Side-chain changes in a minibinder against Hyphomicrobium album SdhE

This site on the FAD assembly factor SdhE of Hyphomicrobium album poses a problem of mixed charge. An arginine-rich helix carries an exposed tyrosine, and aspartates lie near both ends of the patch, so a binder must accommodate positive, negative and aromatic groups at close spacing. All structures here are computed, and each effect reflects a prediction model's assessment of the interface rather than a measurement.

Target sequence: MQDDLETRRRRAAYRAAHRGTKEMDIVLGRYAEARLASMSPTELAVFERLLALPDPLLNQWFTQGSVVDAGEFAGLIDGLRAHHGLSQLAAGEGFETK

Starting minibinder, 91 residues: SKKEAILIREIIRILREIINNEELFEKVAEKDPNEVLDLLEDLGEIIDDLLDSPYASEEDRRILQQLKEDVMALYDKYADKVEEYNRKQQQ

Here is the predicted structure of the unmutated complex.
């Protein structure tokens, strides 16, 4: 039997897009839109915990480029930065696969 | 303009009345708890639109931020009810 993954994904998408600051809402919301359907239950659980963290902490990790204190979230923060960086100048030439 | 600012304050008043109306959400949930999530998503979008407005005062923005948090709490509550309802239907 599966948990109600569809409702969990719906809630996570809402939380990602409506957390507080416009900039983080856009970053998290776009990432959620791209990845939520493909997240395993384990990945979704980590994402759900990430979304419960205060925006100043997430913004600090996202903007400073260091995730040394991010613990279990380090991979997600790196993924968020990579996804956002597809439209940024600073990432290496990573013509993203479709 | 001053007209937009007055309109924003009136919309905020209406939003506060809706968001604080627990009986409304319970009645909608009786028919279909997913309808509550639909309503809350619409309310959240309205709040975000008002927060983007240059005509919202700092006081308006503080109230809108609190309402945004209130909608999030309601969303969590009713998403829990949808999950519980779906789980019981499978037993």
């Amino acid at each position: 039997m599966q948990d109600d993954l569809e409702t969990r994904r719906r809630r996570a998408a809402y939380r990602a897009a409506h957390r507080g600051t416009k900039e983080m809402d856009i970053v998290l919301g776009r990432y959620a839109e791209a990845r939520l359907a493909s997240m395993s239950p384990t990945e979704l659980a980590v994402f759900e915990r990430l979304l419960a963290l205060p925006d100043p902490l997430l913004n600090q990790w996202f903007t400073q480029g260091s995730v040394v204190d991010a613990g279990e979230f380090a991979g997600l923060i790196d993924g968020l930065r990579a996804h956002h960086g597809l439209s940024q100048l600073a990432a290496g030439e990573g013509f993203e696969t479709k | 303009s001053k007209k937009e600012a007055i309109l924003i304050r009136e919309i905020i008043r209406i939003l506060r009345e809706i968001i604080n109306n627990e009986e409304l959400f319970e009645k909608v949930a009786e028919k279909d708890p997913n309808e509550v999530l639909d309503l809350l998503e619409d309310l959240g979008e309205i709040i975000d639109d008002l927060l983007d407005s240059p005509y919202a005062s700092e006081e308006d923005r503080r109230i809108l931020q609190q309402l945004k948090e209130d909608v999030m709490a309601l969303y969590d509550k009713y998403a829990d009810k949808v999950e519980e309802y779906n789980r019981k239907q499978q037993q």

The binder meets the target through its third and fourth helices. All changes are in the binder, and each mutant is compared with its parent, the best design up to that point.

D48K reverses the charge of a helix 3 aspartate lying close to target Asp25. The change is predicted to stabilize the complex strongly, and this mutant becomes the parent. Lys48 hydrogen-bonds to the backbone of target Ala17 and rests against His18, while binder Lys68 gains a hydrogen bond to the backbone of target Arg19. Relief of repulsion between the aspartates probably adds to these contacts.

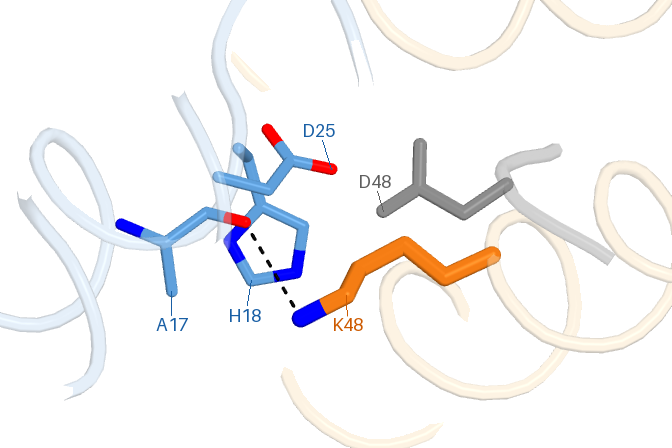
D48K with target Ala17, His18 and Asp25, showing the old side chain in gray, the new one in orange and target residues in blue. In every panel, a dashed line is a polar contact in that particular model; the discussion ignores those that don't recur across predictions.

L37P+E83D alters Leu37 in helix 3, which lies against target Arg10, and Glu83 in helix 4, which touches target Thr7 and forms a salt bridge with Arg11. Strong destabilization is predicted, and no reliable binding arrangement emerges. Proline may distort the helix and aspartate may lack reach, but their effects are not separated.

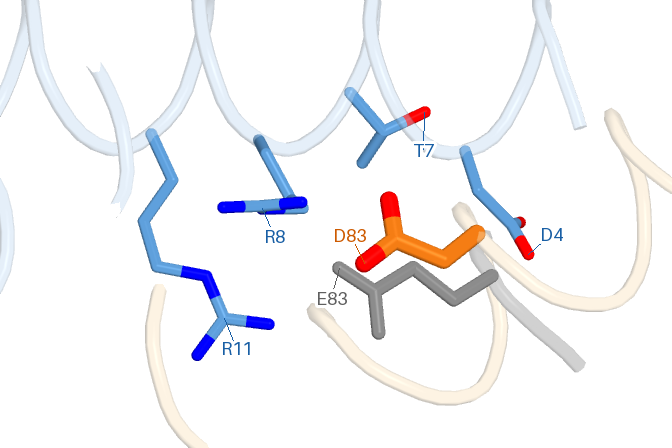
E83D laid onto the parent's pose, with target Asp4, Thr7, Arg8 and Arg11.

Q65V+E83D pairs the same shortening with a change at helix 4 Gln65, which grazes target Gly20. This mutant is also predicted to destabilize the complex strongly. Val65 makes no lasting contact, and Asp83 sits near target Asp4 without bridging to Arg11. An attraction appears to become a repulsion, although valine may share the blame.

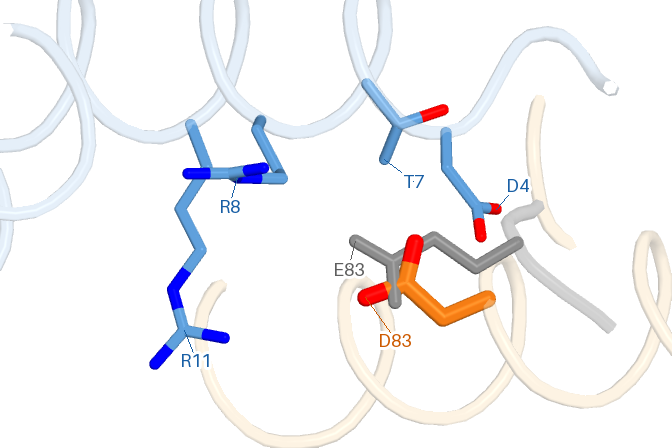
E83D with target Asp4, Thr7, Arg8 and Arg11.

I11T replaces a helix 1 isoleucine that has no persistent target contact. It is predicted to destabilize the complex. Thr11 also stays off the interface, so the effect is presumably indirect, perhaps through poorer packing within the binder.

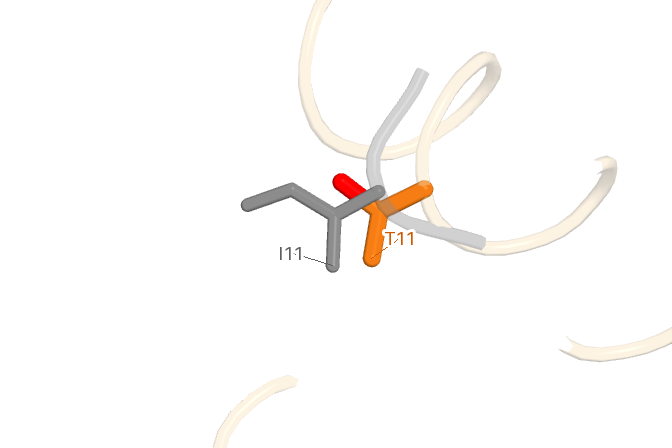
I11T, with no target residue near enough to draw.

D80R reverses a helix 4 charge that pairs with target Arg11. The complex is predicted to be greatly destabilized, and the binder cannot be placed with confidence. The likely cause is that two arginines now meet where a salt bridge stood.

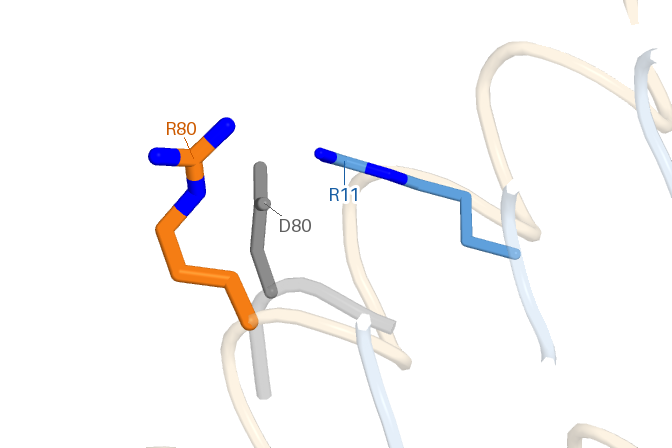
D80R with target Arg11.

E83Y puts an aromatic ring in place of the glutamate contacting target Thr7 and Arg11. The prediction is destabilization. Tyr83 hydrogen-bonds to target Asp3 and leans on Asp4, which apparently does not repay the lost contacts.

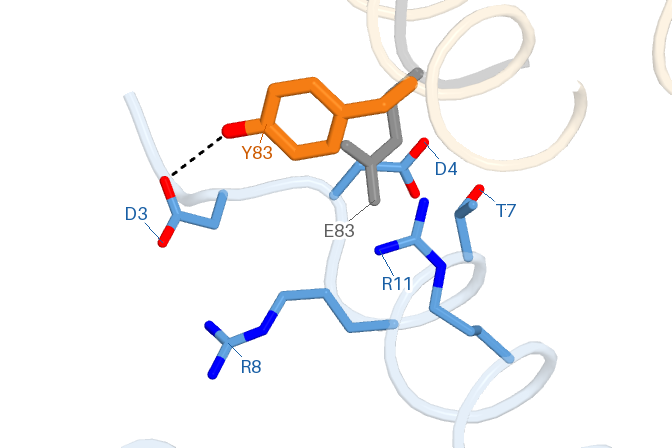
E83Y with target Asp3, Asp4, Thr7, Arg8 and Arg11.

L24V+E83M changes the same glutamate together with Leu24, a helix 2 residue off the interface. Predicted stability is essentially unchanged. Met83 lies against target Asp4 and Thr7, while target Arg11 loses its bridges to binder positions 76 and 83. The new packing or the valine may compensate.

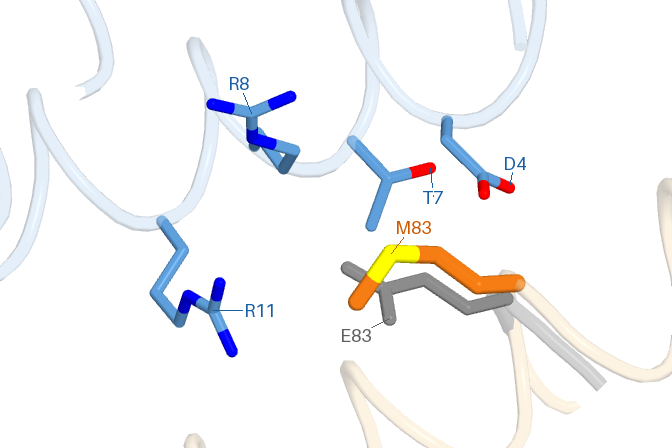
E83M with target Asp4, Thr7, Arg8 and Arg11.

E35G+M72L alters helix 3 Glu35, which has no regular target partner, and helix 4 Met72, which contacts target Tyr14, Arg15 and His18. The pair is predicted to leave stability about the same. Leu72 retains the contacts with target Tyr14 and Arg15, suggesting that this position need not reach His18.

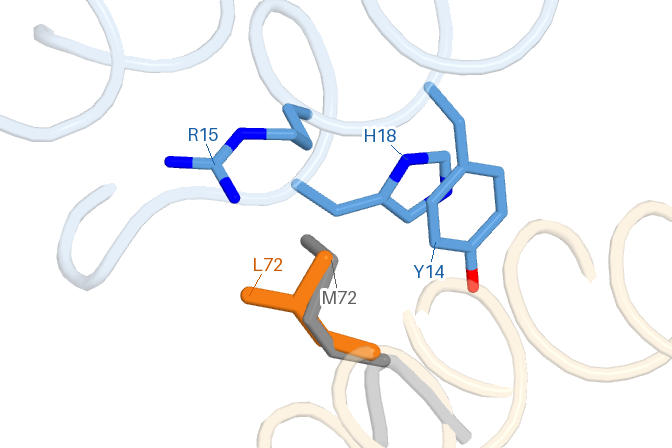
M72L with target Tyr14, Arg15 and His18.

L37D introduces a carboxylate where leucine rests on target Arg10. It is predicted to destabilize the complex severely, leaving no dependable pose. Although aspartate could pair with arginine, this position probably needs nonpolar bulk, and binder Asp38 and Glu41 already supply negative charge to that arginine.

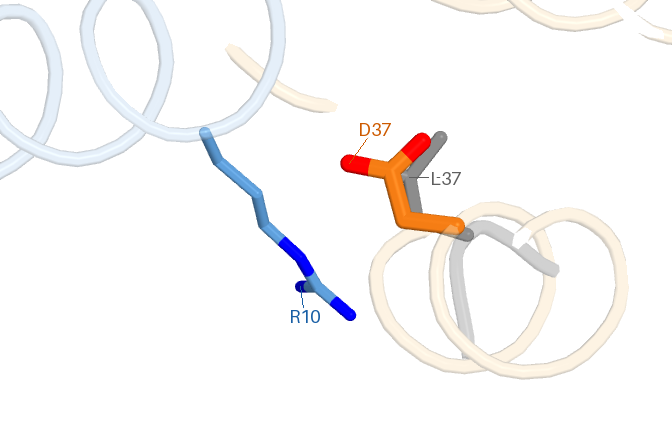
L37D laid onto the parent's pose, with target Arg10.

M72L+Q90N replaces the methionine on target Tyr14, Arg15 and His18, along with Gln90, which brushes target Met1 and Asp3 from the end of helix 4. The pair is predicted to stabilize the complex, and both changes join D48K in the parent. Leu72 again contacts target Tyr14 and Arg15, Asn90 has no lasting partner, and binder Asn86 shifts from target Asp3 to a hydrogen bond with Asp4. That shift may help, but neither change is tested alone.

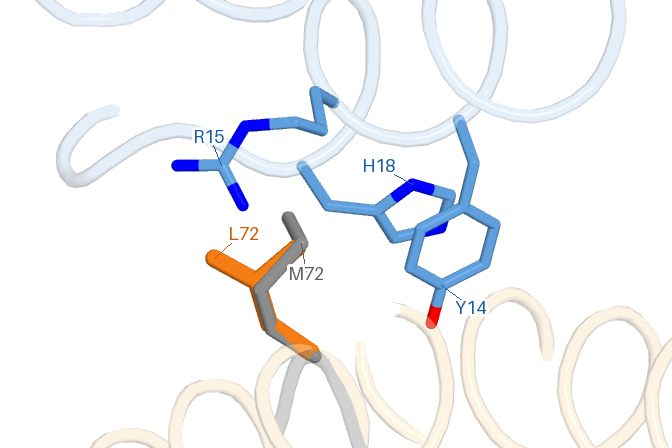
M72L with target Tyr14, Arg15 and His18.

E83K reverses the charge of the glutamate beside target Thr7 and Arg11. A large destabilization is predicted. Lys83 still touches the threonine but loses the salt bridge, and binder Asn86 releases target Asp4. Repulsion from Arg11 plausibly outweighs new contacts farther along the interface.

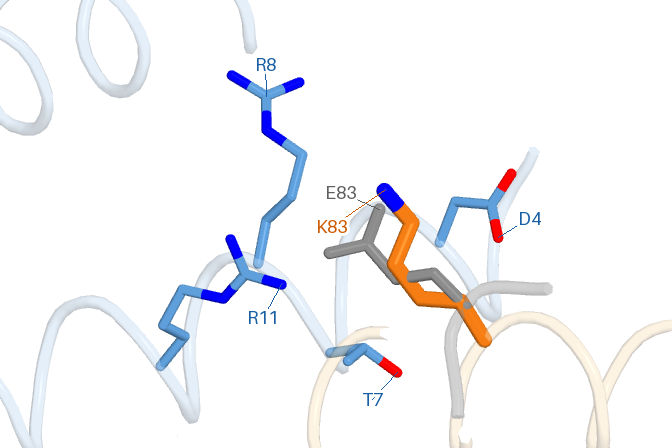
E83K with target Asp4, Thr7, Arg8 and Arg11.

E83M, now on its own, makes that same bridging residue neutral. It is predicted to destabilize the complex. Met83 touches target Asp4 and Thr7, but its salt bridge is gone, as is the hydrogen bond from binder Asn86 to target Asp4. The earlier parent lacks that hydrogen bond, which may partly explain why L24V+E83M carries no cost.

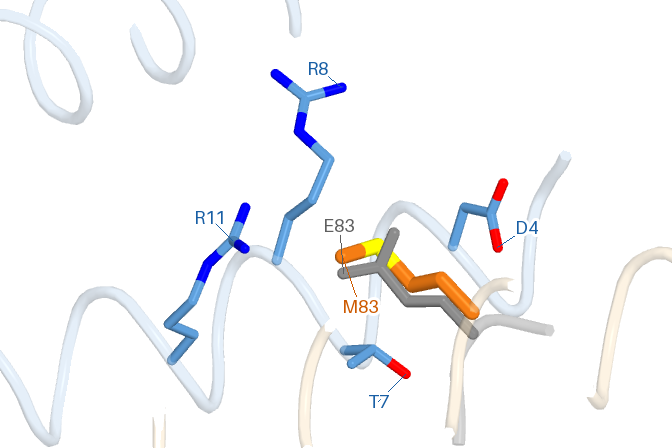
E83M with target Asp4, Thr7, Arg8 and Arg11.

L37M+D76M changes the leucine on target Arg10 and helix 4 Asp76, which bridges target Arg11 and Arg15. The mutant is predicted to destabilize the complex strongly, and its placement is uncertain. Loss of the bridging carboxylate is a likely cause, though Met37 may contribute.

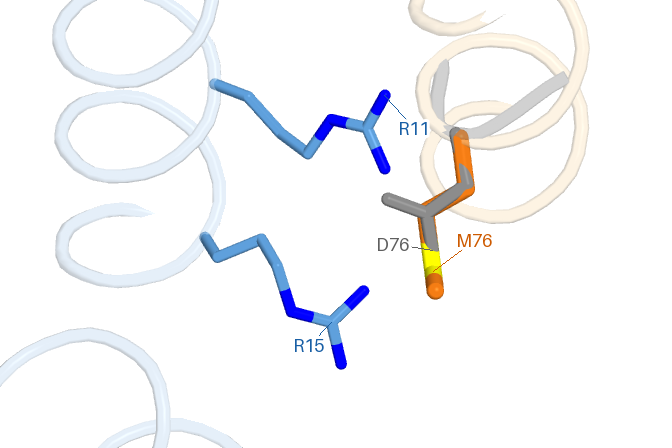
D76M laid onto the parent's pose, with target Arg11 and Arg15.

N20G+E83M replaces helix 1 Asn20, which lies off the interface, and the glutamate contacting target Thr7 and Arg11. Destabilization is predicted. The contacts shift as they do with E83M alone, so the glycine appears to offer no rescue.

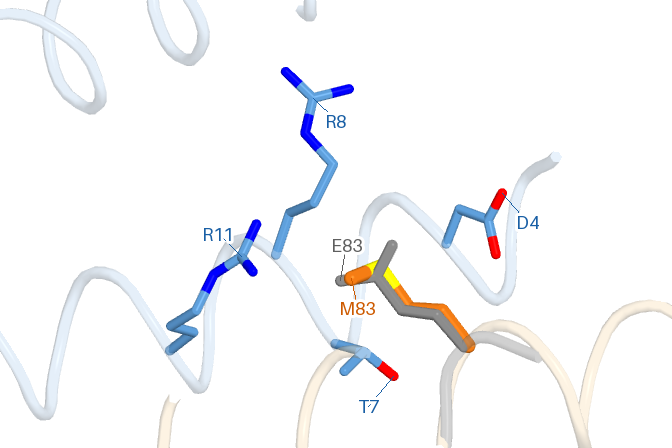
E83M with target Asp4, Thr7, Arg8 and Arg11.

L40K+D80N alters helix 3 Leu40, in marginal contact with target Tyr14, and the aspartate at position 80 paired with target Arg11. The complex is predicted to be sharply destabilized, with no well-defined pose. Asparagine cannot form a salt bridge, and lysine adds positive charge near an arginine-rich surface, so either could be responsible.

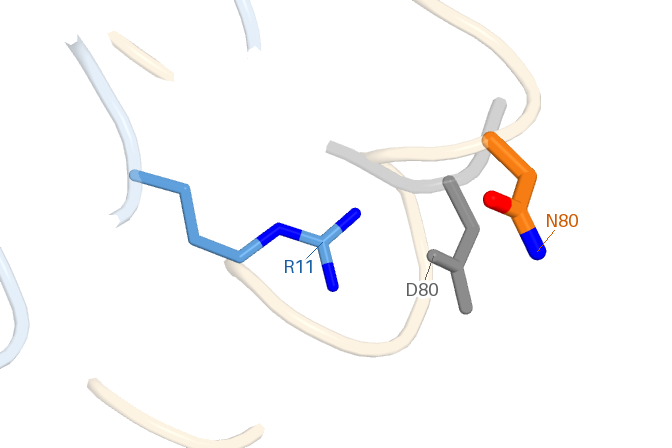
D80N laid onto the parent's pose, with target Arg11.

D76K substitutes lysine for the aspartate that links target Arg11 and Arg15. It is predicted to destabilize the complex greatly. No trustworthy arrangement is found, consistent with attraction to both arginines turning into repulsion.

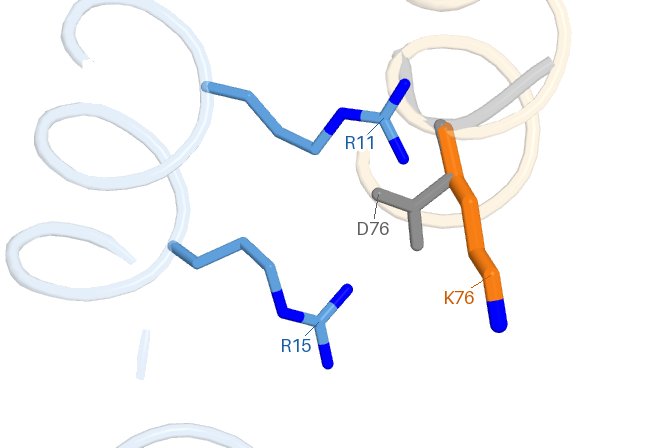
D76K laid onto the parent's pose, with target Arg11 and Arg15.

V28A+Y78W changes Val28 in helix 2 and Tyr78 in helix 4, neither in sustained contact with the target. The predicted effect is neutral. Both new residues stay off the interface, which probably explains the tolerance.

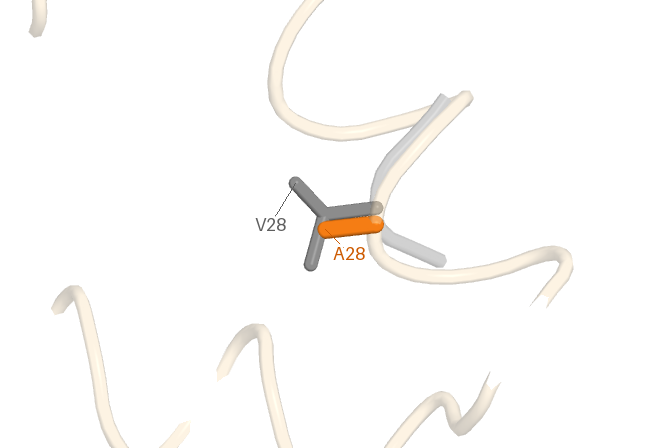
V28A, with no target residue near enough to draw.

D52W+D76Y puts aromatic rings at helix 3 Asp52, which pairs with target Lys22, and at Asp76, the partner of target Arg11 and Arg15. Strong destabilization is predicted. Trp52 finds no stable partner, Tyr76 only grazes target Arg19, and binder Ala79 leaves target Arg11. Lost charge pairs and added bulk probably displace the binder, with each change's share unknown.

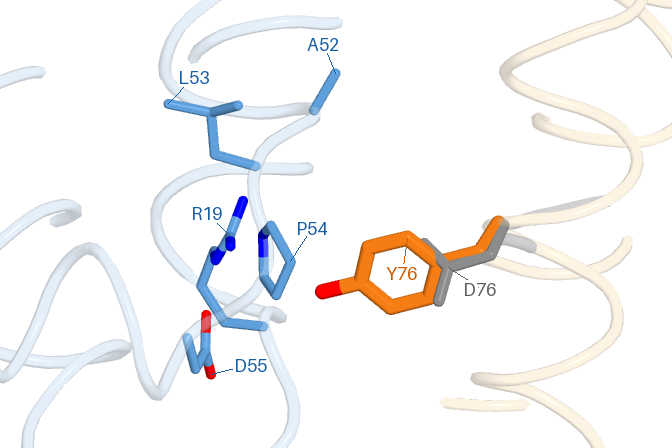
D76Y with the old binder laid onto the new pose, showing target Arg19, Ala52, Leu53, Pro54 and Asp55.

E35G by itself removes a helix 3 side chain with no regular target contact. It is predicted neither to stabilize nor to destabilize the complex appreciably, and the contacts stay the same. This hints that M72L is also near neutral in E35G+M72L and that Q90N matters in M72L+Q90N, although the parents differ.

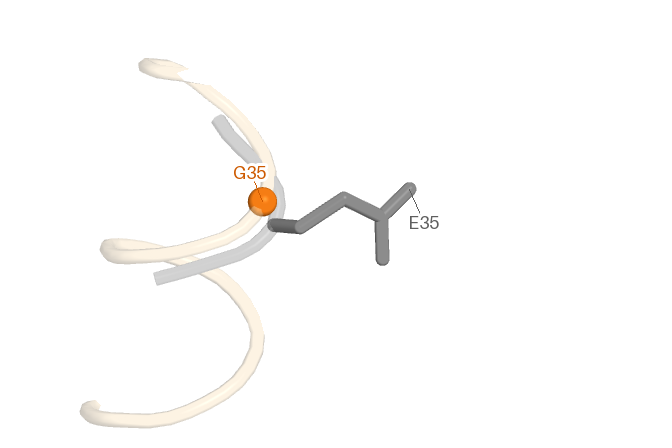
E35G, with no target residue near enough to draw.

The best design overall is D48K+M72L+Q90N. Its interface is modelled with confidence, and its complex is predicted to be far more stable than the starting one.

Final sequence: SKKEAILIREIIRILREIINNEELFEKVAEKDPNEVLDLLEDLGEIIKDLLDSPYASEEDRRILQQLKEDVLALYDKYADKVEEYNRKQNQ

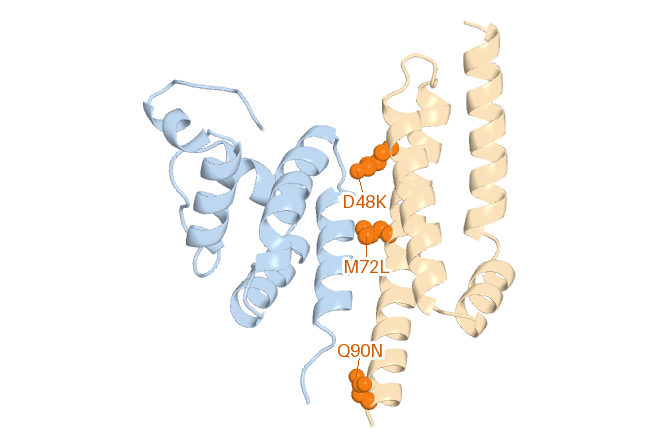
The final complex, with the target in pale blue, the binder in pale orange and the side chains changed by D48K+M72L+Q90N as orange spheres.

The predictions favor a binder that matches the target's charge locally. Carboxylates at binder positions 76, 80 and 83 surround target Arg11, with Asp76 also reaching Arg15 and glutamate the preferred residue at 83. Binder Asp38 and Glu41 pair with target Arg10, and binder Asp52 with target Lys22, though none is tested alone. Near target Asp25 and the loop around His18 the preference reverses: lysine is favored over aspartate at binder position 48, alongside Lys68.

Nonpolar packing completes the modelled interface, with binder Leu37 on target Arg10, leucine or methionine at 72 on target Tyr14 and Arg15, and binder Tyr75 on target Arg11 and Tyr14. The predictions disfavor positive charge at binder positions 76, 80 and 83, aspartate at 37 or 48, and threonine in place of Ile11, even though that binder residue lies off the interface.